# Fitting a helical minibinder to a YCII-related domain

The starting design was a 94-residue minibinder that laid two helices against a bacterial YCII-related domain-containing protein.

Target sequence: MKYMLLICRDEQAWDRLSVTERQQIYGESMELAQELTSRGQYLGGSPLHPSSSATSVRVRDGKRLVTDGPFAETREQLGGYMLIDVKDLDEAIAIAARIPLARTSTVEVRPVREGPPK

Starting binder sequence: ESEESESSRAARRRERAAIRAHLRRVKRILERALRSGSSAIMQAIMNFLYFFVDEMEEAVEDDDDLRAAFRQVKRKQRIIIRLLRQAARRRRRR

Predicted starting complex, target first:
């Protein structure tokens, strides 16, 4: 079962972190990614640039509409992701709980739609 | 130039100790990735490593010992990049 882990953060709180606090988060994230990969459970992931760097694109009546910023203005904004392949939702939740930002923010666990079984 | 309080000196020492600890931790992570020989592991850590290195550059600027430790991390990052490039070339030949 593949799950998208959507790592959301309060960007004002993130900006107030010291460099050393952010370095701790990167180090823990590297260790987790390395461990999951060794178990065949990590398919990809990355931190993202702030939501201020986002561009939103829509097509309405055949016209491309392009706006600066994220799709929605929320207190927590998407700041990273991990794609994992695990046994079930319980295992995905256990991994999400190990993501450093889960302690101060939110990790959304979303199952990935898969094609028909073989 | 200005006389610095003991509270300020203590805070600076704690910050440098934390930076040194992070550099040591990441060096061990990179050593483990290199020992594994796994391009999948090296690829998995690369984006986090990029941001770690980018943000650390300024943090070590004023400390010769921290800069030396940081250069070791950057050297290992360069080795990993080289190995990933070599692995990509070998896959294209198949």
């Amino acid at each position: 079962m593949k799950y998208m882990l959507l790592i959301c953060r309060d960007e004002q709180a993130w900006d107030r972190l010291s460099v050393t606090e952010r370095q701790q988060i990167y180090g823990e994230s590297m260790e987790l990614a390395q461990e999951l990969t060794s178990r065949g459970q990590y398919l990809g992931g990355s931190p993202l640039h702030p939501s201020s760097s986002a561009t939103s694109v829509r097509v309405r009546d055949g016209k491309r509409l392009v706006t600066d910023g994220p799709f929605a203005e929320t207190r927590e904004q998407l700041g990273g992701y991990m794609l994992i392949d695990v046994k079930d939702l319980d295992e995905a939740i256990a991994i999400a709980a190990r993501i450093p930002l889960a302690r101060t923010s939110t990790v959304e666990v979303r199952p990935v739609r898969e094609g028909p079984p073989k | 130039e200005s006389e610095e309080s003991e509270s300020s000196r203590a805070a600076r020492r704690r910050e440098r100790a934390a930076i040194r600890a992070h550099l040591r931790r990441v060096k061990r992570i990179l050593e483990r990735a290199l020992r594994s020989g796994s391009s999948a592991i090296m690829q998995a850590i690369m984006n986090f490593l990029y941001f770690f290195v980018d943000e650390m550059e300024e943090a070590v600027e004023d400390d010769d010992d921290l800069r030396a430790a940081f250069r070791q991390v950057k050297r290992k990052q360069r080795i990993i990049i080289r190995l990933l490039r070599q692995a990509a070339r070998r896959r294209r030949r198949r």

Binder helix 1 ran along a helical stretch of the target from T20 to Q34. Helix 2 lay beside it, covering the target's Q23, Y26 and M30 and reaching a loop at Y42 and a strand at S46 and P47. The two helices met over target M30, surrounding it with hydrophobic side chains.

All structures here were computed, so every effect on binding is a prediction and not a measurement. Each round made one or more replacements in the parent, the best design up to that point.

## Both helices around target M30

Round 1 tried I29Q in helix 1, where the isoleucine had rested against the target's M30 and E31 and made a backbone hydrogen bond to Q34. The variant scored below the parent. The glutamine still lay against M30 and hydrogen-bonded to its backbone, but the E31 and Q34 contacts disappeared, as did the salt bridge from binder R25 to target E31. A polar amide probably covered this patch less well than a branched hydrocarbon.

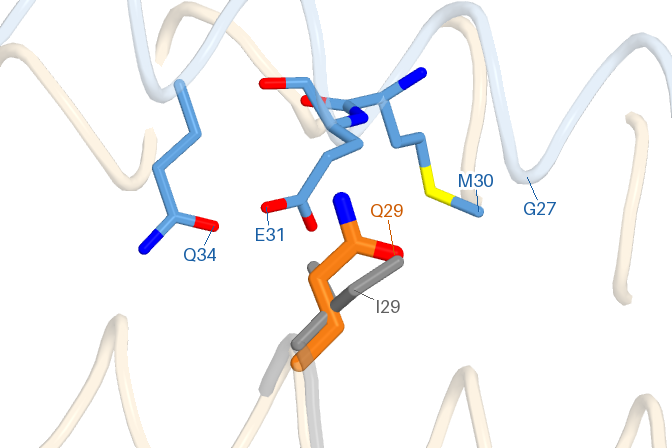
I29Q near target M30, E31 and Q34, with the old side chain in gray, the new one in orange and target residues in blue. These views use one predicted model apiece and draw its polar contacts as dashes; the text goes by what most predictions agree on, which may be fewer bonds.

Round 2 combined A18V+F48Y+L49G. Binder A18 had touched target T20, F48 had spanned S29, M30, S46 and P47, and L49 had leaned on M30. Predicted affinity decreased. The valine kept T20 and the tyrosine lost only S46, while the glycine hardly reached M30. Binder V26 also lost M30, and H22 lost T20. Uncovering the methionine was a plausible cost, though the three effects could not be separated.

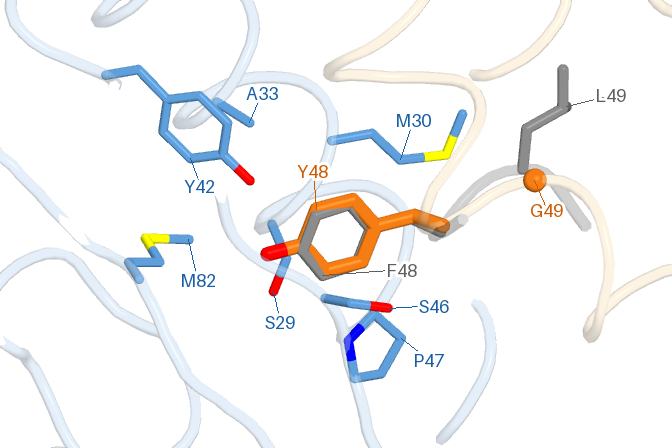
F48Y and L49G with target S29, M30, S46, P47 and their neighbors.

In round 3, R25K replaced a binder arginine that lay against target E28 and formed a salt bridge with E31. The design scored about level with the parent, which was retained. Lysine gave up E28 but preserved the salt bridge, suggesting that either positive side chain could serve here.

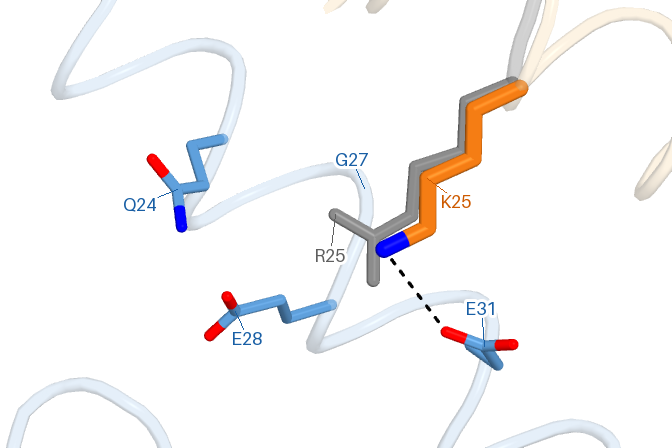
R25K beside target Q24, G27, E28 and E31.

Round 4 tested F48T alone, removing the ring that stretched from target S29 and M30 to S46 and P47. Predicted affinity increased, and this design became the parent. The threonine sat against Y26 and M30, and neighboring binder N47 gained a contact with P47. The smaller side chain may have let helix 2 settle more comfortably, even though it touched fewer residues itself.

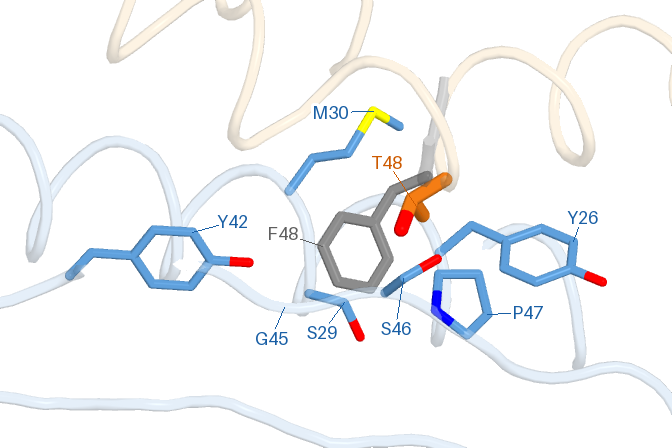
F48T among target Y26, S29, M30, S46 and P47.

## Helix 2 along target R22, Q23 and Y26

Round 5 introduced E55M. The binder's glutamate had formed a salt bridge with target R22, and had both hydrogen-bonded to Y26 and lain against it. This variant scored far below the parent. Its placement on the target was too uncertain to read contacts from. Methionine could replace neither polar interaction, which may account for part of the drop.

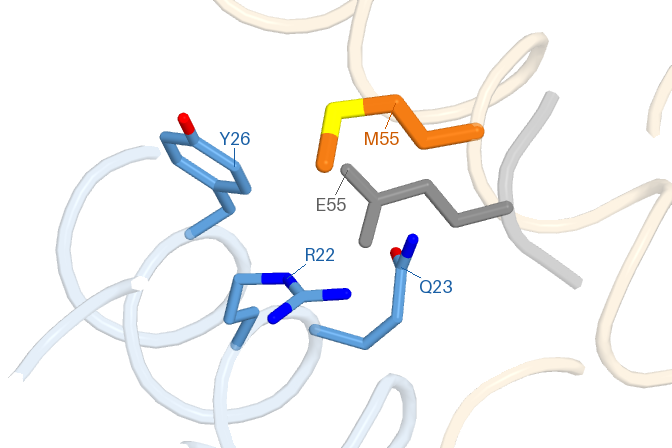
E55M with target R22, Q23 and Y26.

Round 6 made E55Q, exchanging that same partner of R22 and Y26 for a neutral residue of similar shape. Predicted affinity decreased. The glutamine touched and hydrogen-bonded to both target residues, but could not form a salt bridge. In this parent, the negative charge seemed to contribute something that those hydrogen bonds did not.

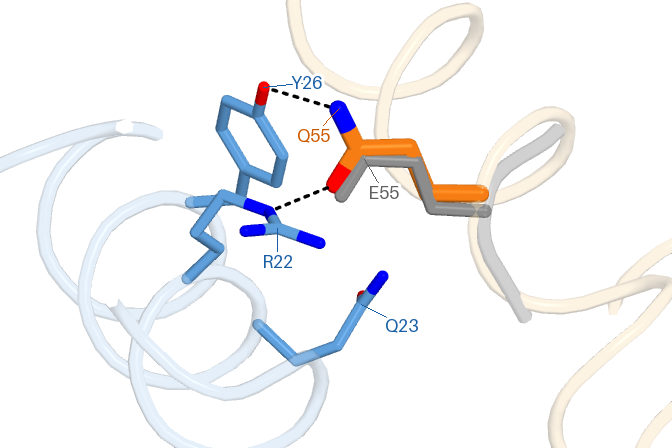
E55Q next to target R22, Q23 and Y26.

Round 7 took up T48P, at the threonine that contacted target Y26 and M30. The result scored below the parent. Proline retained only M30, and binder F51 lost touch with target H49. Proline also lacks the backbone NH used in helical hydrogen bonding, so it may have strained helix 2.

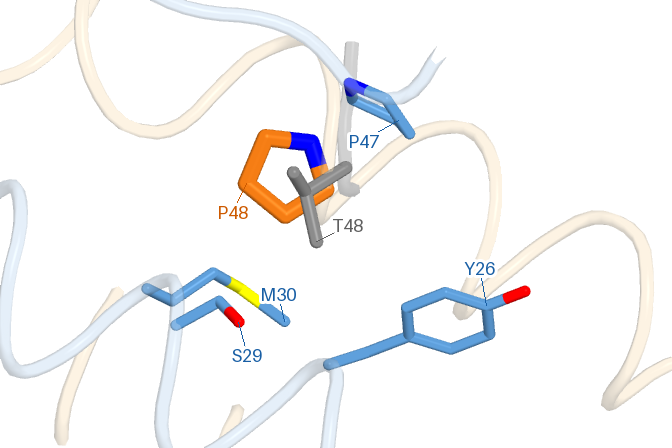
T48P facing target Y26, S29, M30 and P47.

With E55G, round 8 removed the side chain that engaged target R22 and Y26. Predicted affinity fell. Glycine merely grazed V19 and Q23, leaving both former partners unattended, and its flexibility could also have loosened the helix.

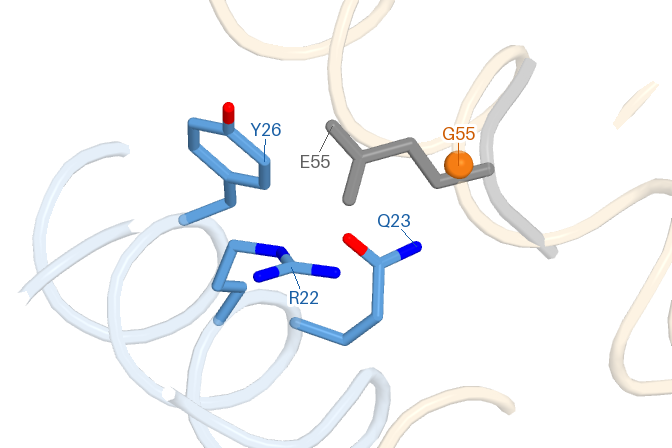
E55G opposite target R22, Q23 and Y26.

## The interface from target Q34 to V19

Round 9 applied I29A+R32K+F52L. Binder I29 had contacted target M30, E31 and Q34, R32 had hydrogen-bonded to Q34, and F52 had covered Q23, Y26 and M30. The combination scored far below the parent, and no reliable binding arrangement emerged. Shrinking two hydrophobic residues around M30 at once might have weakened the center of the interface, but no single replacement could be blamed.

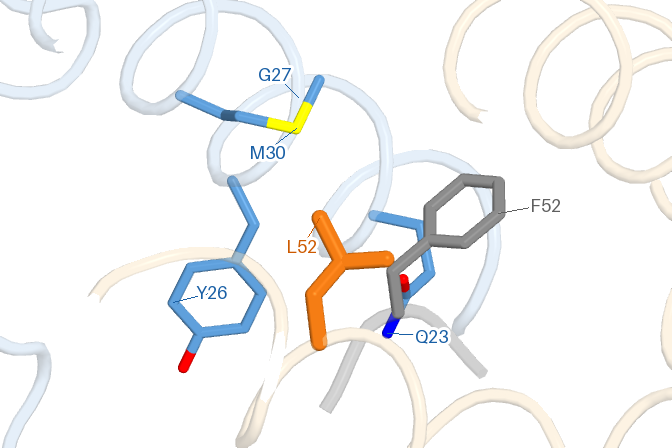
F52L with target Q23, Y26, G27 and M30.

Round 10 tried E55V, putting a short hydrophobic branch where glutamate had paired with target R22 and Y26. Predicted affinity decreased. The valine touched V19 instead, and binder N47 lost its contact with P47. Like methionine and glycine, valine offered no polar side-chain group to a site that appeared to reward one.

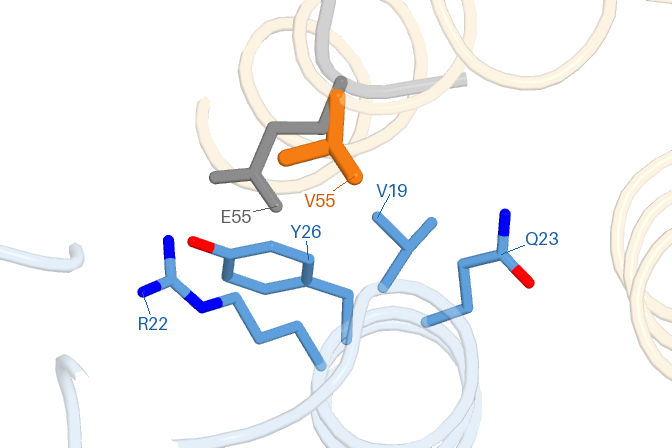
E55V near target V19, R22, Q23 and Y26.

The replacement in round 11 was M56E, at a binder methionine that rested on target Q23. It scored far below the parent. The glutamate found no stable partner, and the binder shifted. At one end, binder A18 and I19 lost target T20, and H22 lost its hydrogen bond to the T20 backbone. New contacts farther along, including a salt bridge from binder R28 to target E31, did not compensate. The methionine may have helped seat this end in a way that a charged group could not.

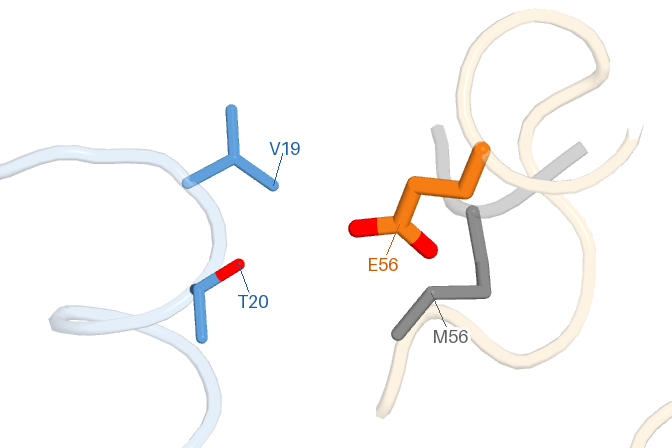
M56E near target V19 and T20, with the old binder superimposed on the new pose.

## The target's Y26 and P47 patch and the helix 1 edge

Round 12 brought together R25A+V26I+F51R. In the parent, binder R25 engaged target E28 and E31, V26 touched M30, and F51 lay across Y26, P47 and H49. Predicted affinity decreased. Alanine made no lasting contact, while isoleucine kept M30. The new arginine held Y26 and P47 and hydrogen-bonded to Y26, but came close to the target's positively charged R9. Repulsion there and the missing E31 salt bridge were both possible causes.

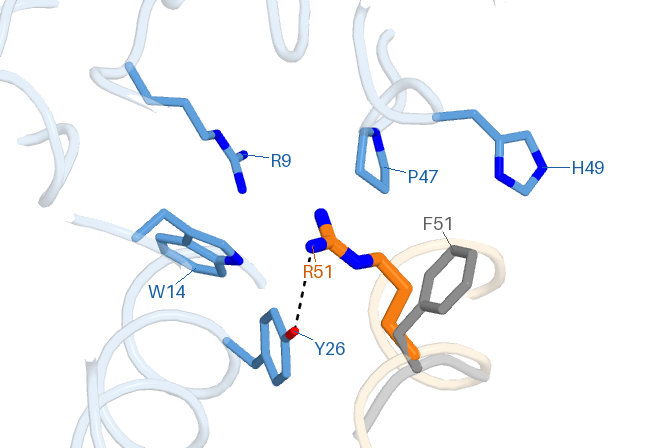
F51R among target R9, W14, Y26, P47 and H49.

Round 13 tested R32L+F51N+F52Q, changing the binder's hydrogen-bond partner for target Q34 and the two rings that together covered Q23, Y26, M30, P47 and H49. The design scored below the parent. Leucine lay against Q34, asparagine had no consistent contact, and glutamine kept Q23 and Y26 but lost M30. The binder also moved, with A18 and I19 again leaving target T20. Trading both rings for amides probably removed too much hydrophobic cover, although neither change was tested alone.

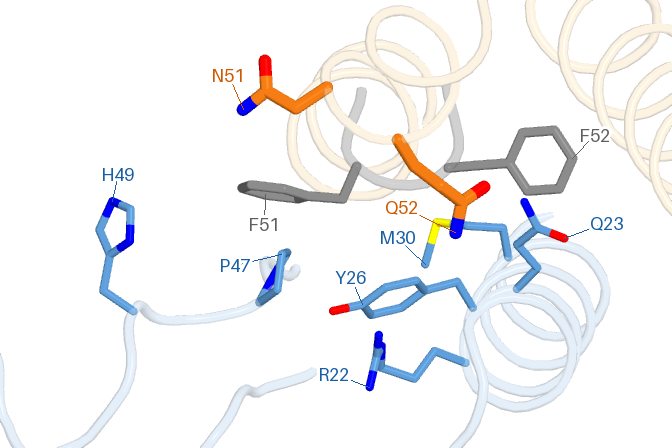
F52Q and F51N with target Q23, Y26, M30, P47 and H49.

In round 14, T48A trimmed the threonine that sat against target Y26 and M30. Predicted affinity decreased. Alanine only brushed those residues, and binder F51 lost H49, although I45 gained Q34. Taken with the earlier variants, this suggested a space that alanine underfilled, phenylalanine crowded and threonine fitted without proline's backbone constraints.

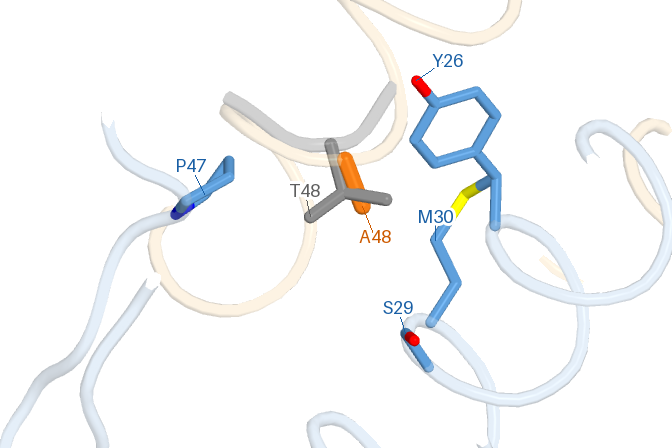
T48A beside target Y26, S29, M30 and P47.

Round 15 combined R32D+F51L+E55T. Binder R32 had hydrogen-bonded to target Q34, F51 had contacted Y26, P47 and H49, and E55 had engaged R22 and Y26. This design scored above the parent and took its place, carrying F48T forward as well. Aspartate scarcely touched Q34, and leucine kept Y26 and P47. Threonine lay against Q23 and Y26 and hydrogen-bonded to Q23.

The R22 salt bridge was therefore dispensable in this combination. Threonine resembles valine in shape but carries a hydroxyl, which may have supplied an alternative polar anchor at Q23. Because all three replacements arrived together, the gain could not be assigned to any one of them.

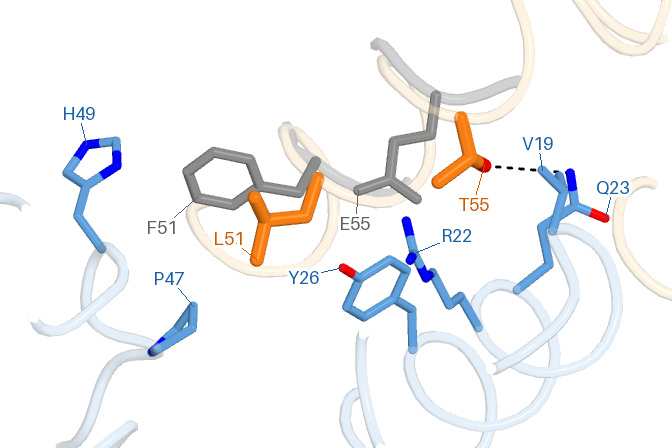
E55T and F51L with target R22, Q23, Y26, P47 and H49.

## The rims at target T37 and T20

Round 16 made A40S in helix 2, where the alanine only just reached target T37. Predicted affinity was essentially unchanged, and the parent stayed. Serine made the same marginal contact, so its hydroxyl apparently had little to add.

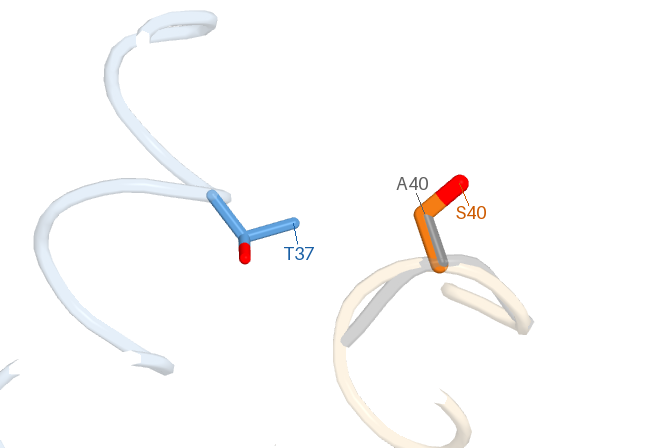
A40S next to target T37.

Round 17 tried H22N in helix 1. The histidine had touched target T20, Q23 and Q24, hydrogen-bonding to Q24 and the T20 backbone. The variant scored on a par with the parent and was not adopted. Asparagine preserved the backbone bond and exchanged the Q24 bond for one to Q23, while binder R25 lost target E28. Either polar side chain seemed able to serve this rim.

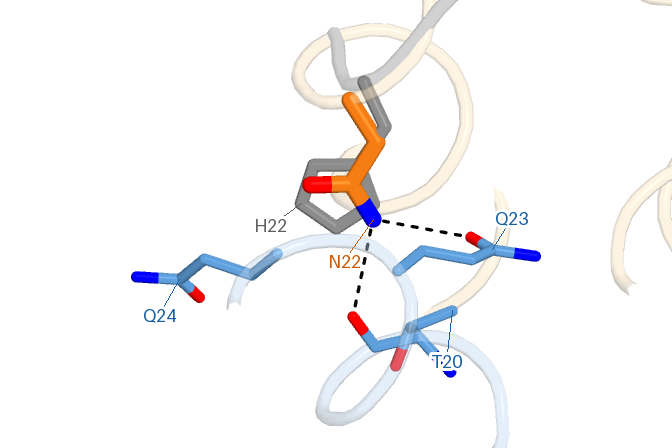
H22N with target T20, Q23 and Q24.

## What this target wants from a binder

The best design came from round 15 and carried R32D+F48T+F51L+E55T. It scored far above the starting design, with a confidently predicted interface.

Final binder sequence: ESEESESSRAARRRERAAIRAHLRRVKRILEDALRSGSSAIMQAIMNTLYLFVDTMEEAVEDDDDLRAAFRQVKRKQRIIIRLLRQAARRRRRR

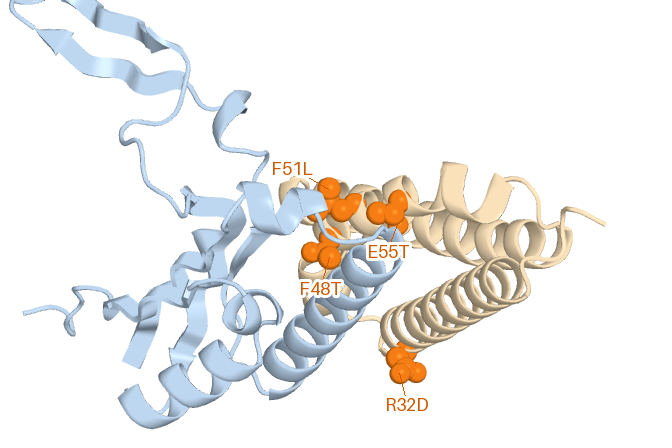
The final complex, with the target in pale blue, the binder in pale orange and side chains that differ from the start as orange spheres.

The predictions favored hydrophobic cover over target M30 and Y26. Binder V26, I29, I45, L49 and F52 surrounded the methionine, while F52 and L51 lay on the tyrosine, with L51 also reaching P47. Position 48 did best with a compact threonine touching both M30 and Y26, and M56 against target Q23 was worth preserving.

Around that center, the models favored well-placed polar groups. Binder position 55 worked with glutamate paired to target R22 or, alongside R32D+F51L, with threonine bonded to Q23. Position 25 accepted arginine or lysine opposite target E31, and position 22 accepted histidine or asparagine at the T20 backbone. Position 40 tolerated alanine or serine, and the hydrogen bond from position 32 to target Q34 was not essential.

The predictions argued against glutamine at binder position 29, proline or alanine at 48, glutamate at 56, and methionine, valine, glycine or glutamine at 55. With less certainty, because the evidence came from combined replacements, they also discouraged shrinking the hydrophobic residues around target M30, making both 51 and 52 polar, and placing a positive charge at 51 near target R9.